Substitutions in a minibinder against a Tsukamurella CdiA domain protein

The target is the tRNA nuclease CdiA C-terminal domain-containing protein from Tsukamurella.

Target sequence, possibly a single domain of the protein: MFHVHALQELRRRLLISGRVDERVGKPLDRRERTVVDTLVAEGRNVTVLARARTGDSTPDIAVDGRAAEIKSSTRGNARAFAFRVGEVWDRQGTGLVFVNADESAIDHADLVGAMQALVAHGDAAYIRVIGRRADIELGRWP

Starting sequence of the 88-residue minibinder: MKKSPTIEIDAVTNSGEDVDITIDIEQDEDGDVSVDVKHNIENDPDLDFFAKSVKGALKGAVKNGGSAIVRLKSPDLPITLAAEVTID

All structures and binding effects described here are computed predictions, and none has been measured.

Step 1. Our calculations indicate that I9M disfavors complex formation with the target relative to the starting design. Binder I9, on strand 2, rests against target Q8, whereas methionine lies against target A6 instead. Binder D46 and G65 pick up contacts elsewhere, but binder T80 loses its packing with target E9. The flexible, unbranched side chain may fit this strand position less well than the β-branched isoleucine. The starting design remains the current lead.

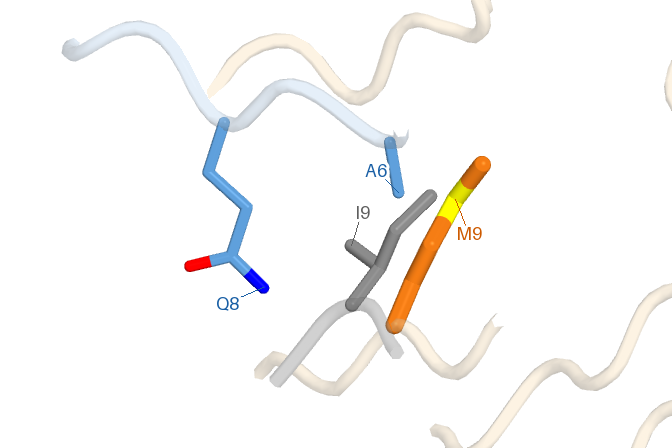
Close-up of I9M with target A6 and Q8, showing the old side chain in gray, the new one in orange and target residues in blue. Each close-up shows one of several predicted models, with close polar atoms joined by dashes; some don't hold up in repeat predictions, and the text doesn't count them.

Step 2. Carrying I87V, the binder is predicted to bind worse than the current lead. Binder I87, on strand 6, packs against the aromatic ring of target F2, while valine, one carbon smaller, only grazes target M1 and F2. Reduced hydrophobic contact is a plausible cause, and gains elsewhere, including a salt bridge from binder R71 to target E9, do not compensate. Isoleucine is retained.

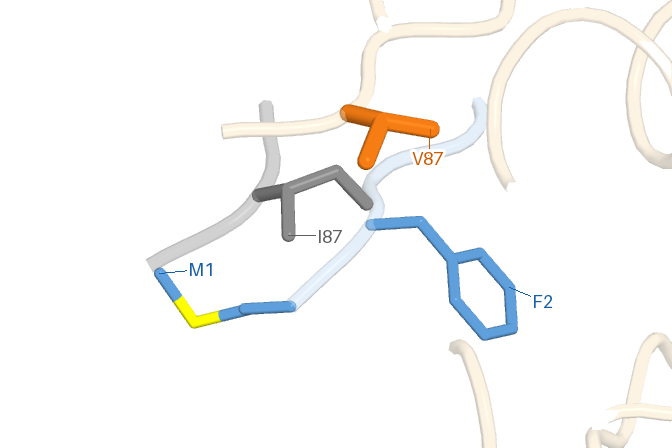
I87V beside target M1 and F2, with the old binder superimposed on the new pose.

Step 3. The G65N variant shows poorer predicted binding. Binder G65 lies in a loop at the fringe of target Q116 and A120. Asparagine finds no lasting partner on the target, and binder D88 ceases to pack against target M1. Glycine permits backbone conformations that are costly for most residues, so the loop may depend on it, although the contacts do not establish this. The substitution is dropped.

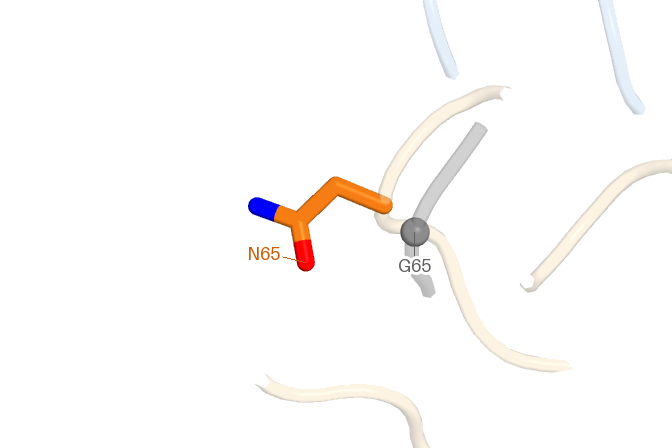
The G65N site, with no target residue near enough to be drawn.

Step 4. Once A57L is introduced, the modelled interaction between binder and target weakens greatly. Binder A57, on helix 1, makes only light contact with target V112 and Q116. The leucine variant cannot be placed reliably on the target, so its contacts are unknown. One possibility is that the larger side chain keeps the helix from settling close to the target surface. Alanine stays.

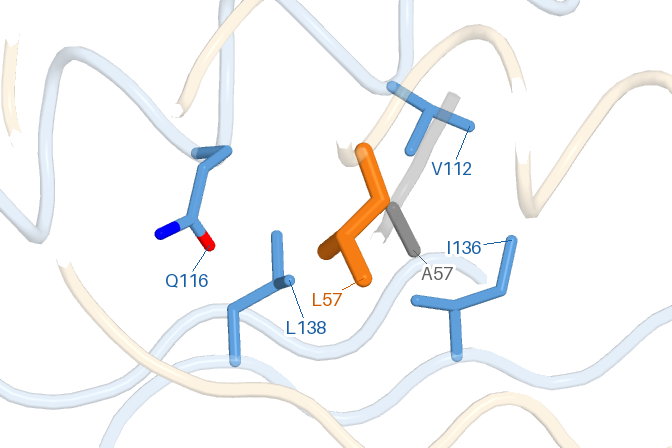
A57L shown with target V112, Q116, I136 and L138.

Step 5. The calculations indicate that F49E disfavors complex formation. Binder F49, on helix 1, lies against target H108, R133 and A134. Glutamate packs against target H108, G131 and R132 and accepts hydrogen bonds from the backbone of target R132, R133 and A134. New salt bridges join binder D46 to target R132 and binder K52 to target D107, while packing is lost between binder K73 and target A134 and between binder T80 and target E9. These contacts do not readily explain the decline. The current lead is unchanged.

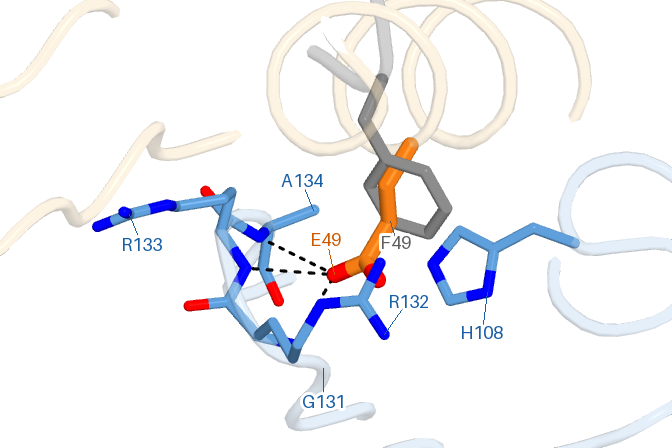
F49E shown with target H108 and the segment from G131 to A134.

Step 6. With I9L, the binder probably binds worse than the current lead, although this prediction is uncertain. Like methionine in step 1, leucine trades contact with target Q8 for target A6, and binder T80 again loses its packing with target E9. Leucine and isoleucine are isomers, which suggests that branching at the β-carbon matters more here than hydrophobic volume. The substitution is not kept.

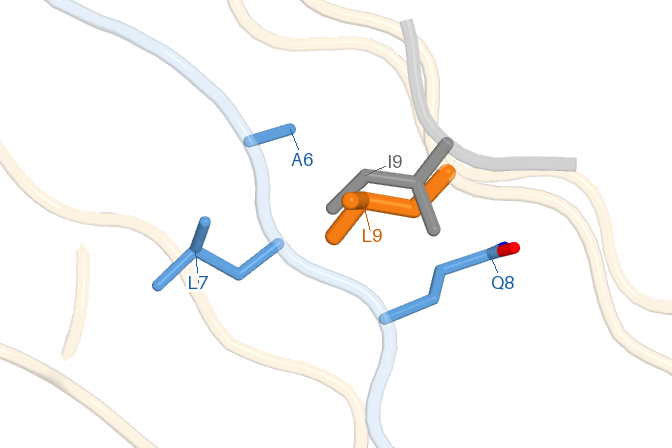
I9L alongside target A6, L7 and Q8.

Step 7. The I7M variant shows much poorer computed binding. Binder I7, on the same face of strand 2 as I9, sits against target A6. With methionine, no dependable arrangement of the complex emerges. Isoleucine favors β-strand geometry and offers a compact hydrophobic surface, and either property may be needed opposite the small target alanine. The current lead keeps I7.

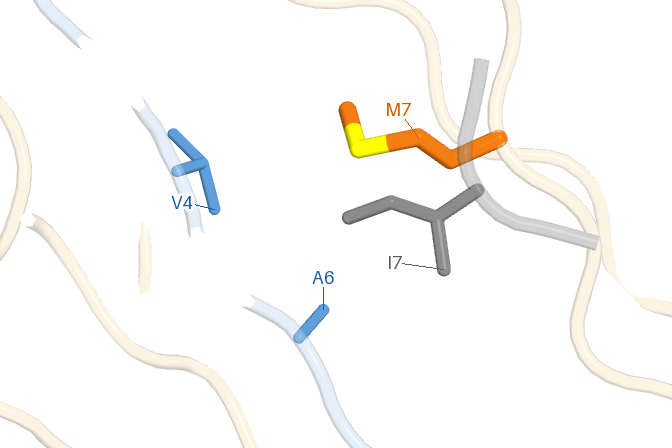
I7M near target V4 and A6, with the variant superimposed on the earlier design's pose.

Step 8. Once F49D is introduced, the predicted interaction weakens. The substitution removes the ring that covers target H108, R133 and A134, and the resulting complex is too uncertain for new contacts to be assigned. Aspartate is short and charged, so it may pay a price for shedding water without replacing that packing. The starting design is still the current lead.

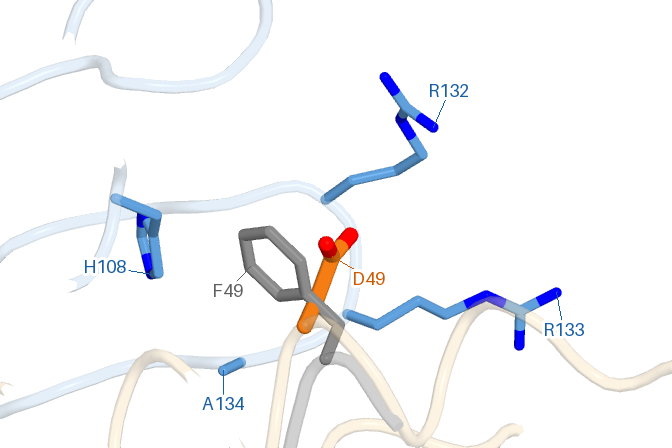
F49D shown with target H108, R132, R133 and A134.

Step 9. Our calculations indicate that A82K favors complex formation with the target. Binder A82, on strand 6, pairs with target L7 through backbone hydrogen bonding. Lysine preserves this pairing, lays its side chain against target L7 and E9, and forms a salt bridge with the latter. Binder V85 also gains contact with target F2. The benefit likely comes from adding packing and a complementary charge across an existing strand pair. The A82K variant becomes the current lead.

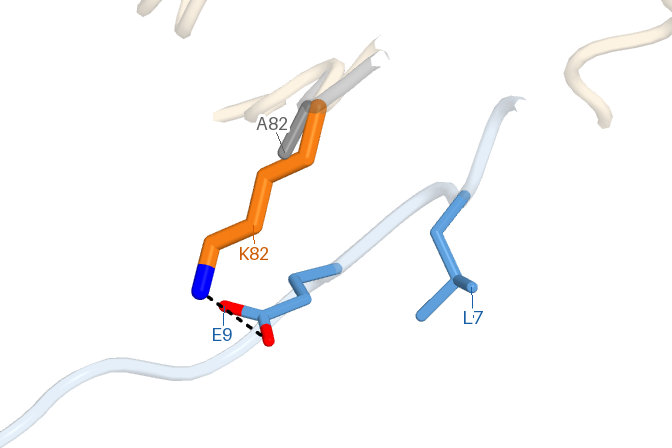
A82K alongside target L7 and E9.

Step 10. Carrying F49D in addition to A82K, the binder is expected to bind far worse than the current lead. This time the complex can be interpreted: aspartate touches target R133 but lacks the contacts that phenylalanine makes with target H108 and A134. Binder D46 gains packing with target R133, while binder V85 loses it with target F2. As in step 8, aspartate appears too short for this site, and it is not carried forward.

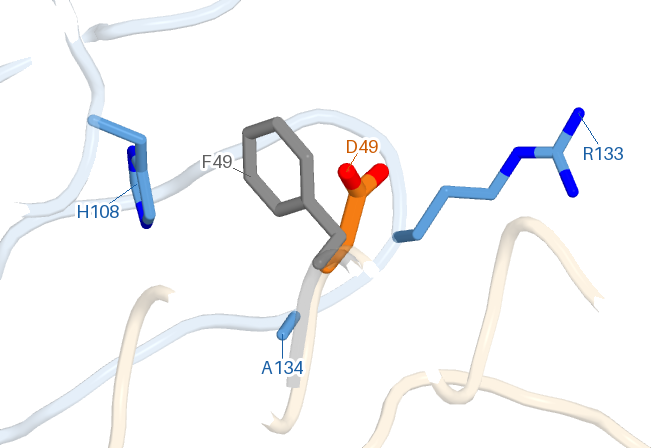
F49D shown with target H108, R133 and A134.

Step 11. The G60M variant shows better predicted binding. Binder G60, on helix 1, scarcely reaches target Q116, whereas methionine extends across Q116 and A117 on a target helix. Binder F49 loses its packing with target A134, but the overall effect is favorable. Methionine plausibly fills unused space between the helices, and replacing glycine may also stabilize the binder helix. A82K+G60M becomes the current lead.

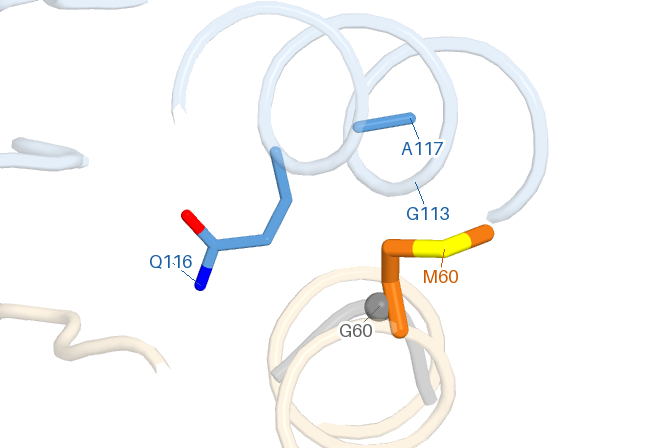
G60M alongside target G113, Q116 and A117.

Step 12. Once F49E is introduced into A82K+G60M, the computed interaction strengthens. Phenylalanine here contacts target H108 and R133. Glutamate keeps these contacts, adds target A134, and hydrogen bonds to the backbone of target R132, R133 and A134, whose amide groups are natural partners for a carboxylate. The same substitution is unfavorable in step 5, so its value depends on the background. Phenylalanine may be cheaper to replace now that it no longer packs against target A134, and binder K73 and T80 lose no contacts this time. Which earlier substitution enables the reversal is unresolved. A82K+G60M+F49E becomes the current lead.

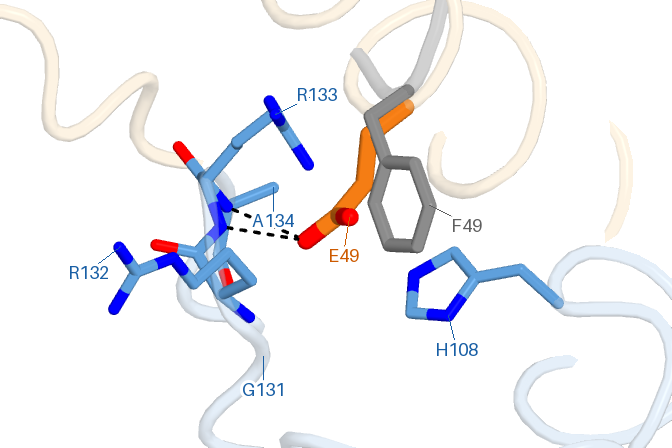
F49E shown with target H108, G131, R132, R133 and A134.

Step 13. The calculations indicate that A57S strongly disfavors complex formation. In the current lead, the backbone of binder A57 hydrogen bonds to target Q116, but the serine variant has no well-defined binding mode. Serine is barely larger than alanine, so bulk alone cannot account for both this result and step 4. The position seems to need a side chain that is at once small, nonpolar and suited to a helix. Alanine is retained.

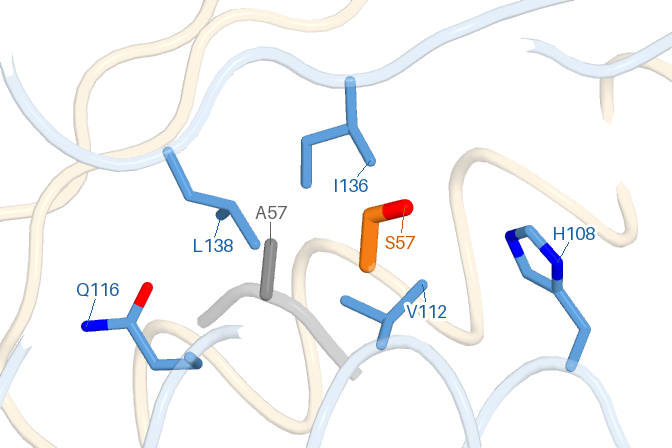
A57S shown with target H108, V112, Q116, I136 and L138.

Step 14. With A61T, the binder is predicted to bind much worse than the current lead. At this helix 1 position, both alanine and threonine only brush target Q116. Elsewhere, binder A57 and S67 lose their backbone hydrogen bonds to target Q116, as does binder D10 to target Q8, while binder N64 gains a hydrogen bond to target Q116 and binder M60 reaches target G113. The β-branched threonine may therefore act indirectly, by disturbing the helix or its packing. It is discarded.

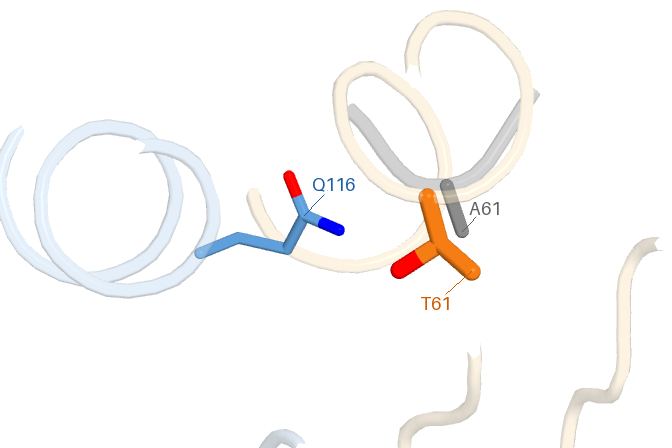
A61T beside target Q116.

Step 15. The A57I variant shows far poorer modelled binding. Isoleucine makes hydrophobic contact with target V112, I136 and L138, but the backbone hydrogen bond to target Q116 disappears. Packing is also lost between binder S4 and target V4, binder P45 and target R133, and binder E49 and target H108. Accommodating the larger residue may shift the binder enough to loosen other parts of the interface. Alanine stays, having outperformed leucine, serine and isoleucine.

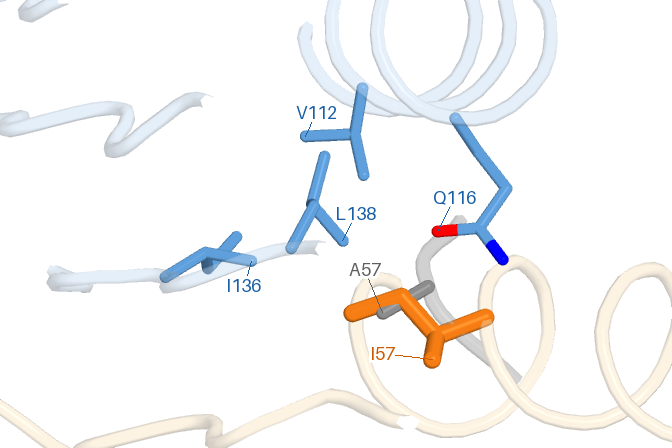
A57I shown with target V112, Q116, I136 and L138.

Step 16. Once F50I is introduced, the predicted interaction weakens sharply. Binder F50, on helix 1, has only marginal contact with target A134, yet the isoleucine variant yields no trustworthy complex. Direct contacts do not explain so large an effect. The ring may instead support the binder's own core, a role that a smaller, β-branched residue could fill poorly. The current lead keeps F50.

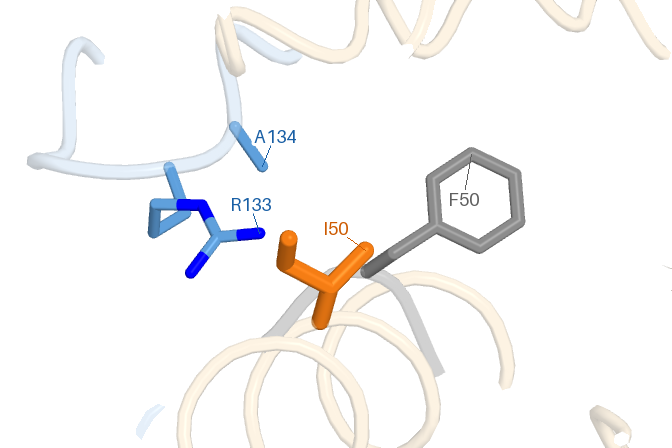
F50I beside target R133 and A134.

Step 17. Our calculations indicate that L81Y strongly disfavors complex formation with the target. Binder L81 only skims target A6 and L7, but it lies on strand 6 between T80 and K82, which both pair with the target backbone. The position of the variant on the target is undetermined. A bulkier ring with a polar hydroxyl might disrupt the packing that holds this strand in place. Leucine is retained.

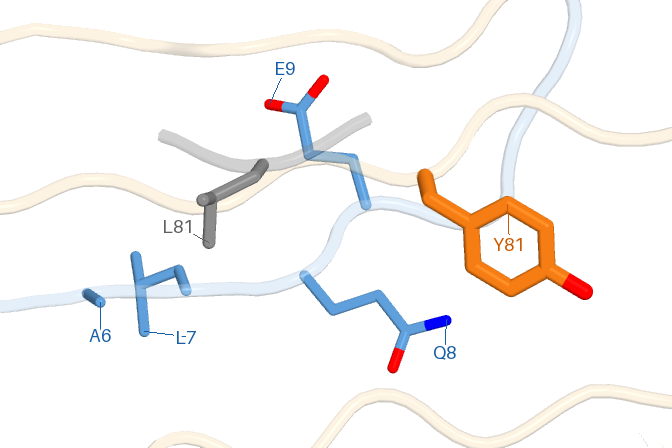
L81Y near target A6, L7, Q8 and E9, with the variant superimposed on the earlier design's pose.

Step 18. Carrying E49D, the binder is expected to bind far worse than the current lead. Aspartate packs against target R133 and forms a salt bridge with it, but gives up the contacts with target H108 and A134 and the hydrogen bonds to the target backbone from R132 to A134. The charge is the same, so the missing methylene group points to reach as the deciding property, consistent with steps 8 and 10. Glutamate stays.

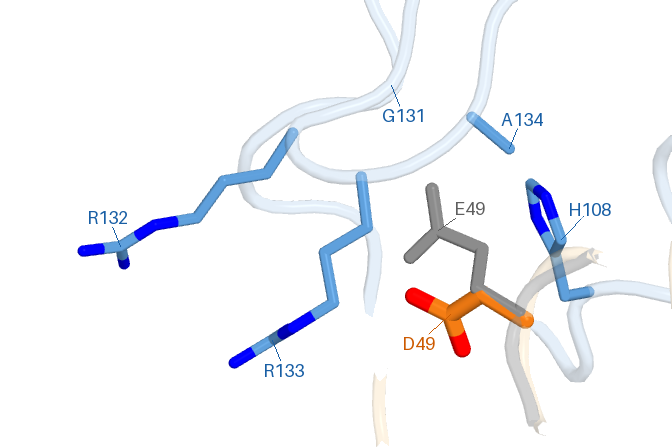
E49D shown with target H108 and the segment from G131 to A134.

Step 19. The L72F variant shows much poorer predicted binding. Binder L72, on strand 5, makes little contact with target R133, although its neighbors R71 and K73 hydrogen bond to the target backbone. No reliable complex is obtained with phenylalanine, so the cause is uncertain. The rigid ring may crowd the binder's interior and distort this pairing segment. The substitution is not adopted.

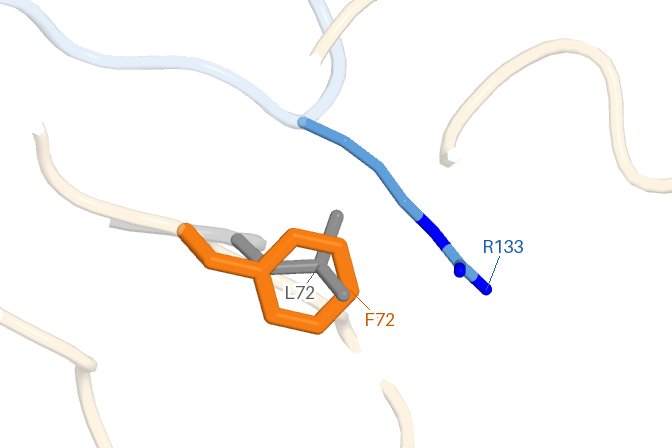
L72F beside target R133.

The best design overall is A82K+G60M+F49E. It is predicted to bind far better than the starting design, and its interface is modelled with confidence.

Final sequence: MKKSPTIEIDAVTNSGEDVDITIDIEQDEDGDVSVDVKHNIENDPDLDEFAKSVKGALKMAVKNGGSAIVRLKSPDLPITLKAEVTID

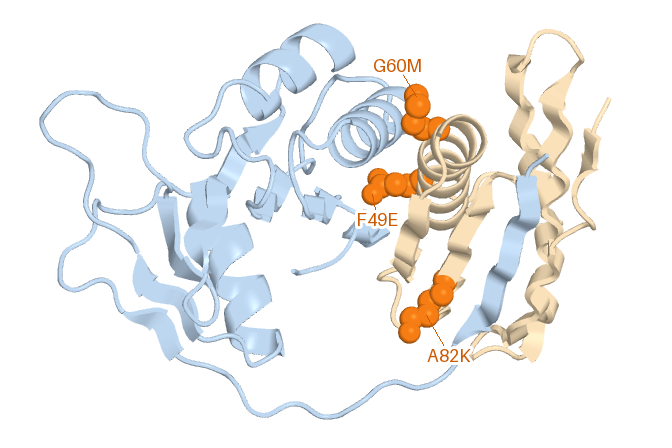
The whole final complex, with the target in pale blue, the binder in pale orange and the side chains that differ from the start as orange spheres.

For this target, the predictions favor a binder that pairs its backbone with two target segments and sets a helix against the target helix. Binder strand 6 and the terminal residue, from T80 to D88, run along target M1 to E9, while binder I69, R71 and K73 pair with target E137, D135 and R133. A long, positively charged side chain at binder position 82 complements target E9. Isoleucine is preferred at binder positions 7, 9 and 87, against target A6, Q8 and F2 respectively. Salt bridges from binder D46, R71 and E84 to target R133, E137 and R140 also appear in the model, although no step tests them.

On binder helix 1, the predictions favor methionine over glycine at position 60, where it covers target Q116 and A117. At position 49 they favor a glutamate long enough to reach the target backbone from R132 to A134, a preference seen only with K82 and M60 in place. They argue against aspartate at binder position 49, against larger or more polar replacements for A57 and A61, and against asparagine in place of G65. They also favor leaving binder F50, L72 and L81 intact: these residues hardly touch the target, yet the substitution tried at each causes a large loss of predicted binding.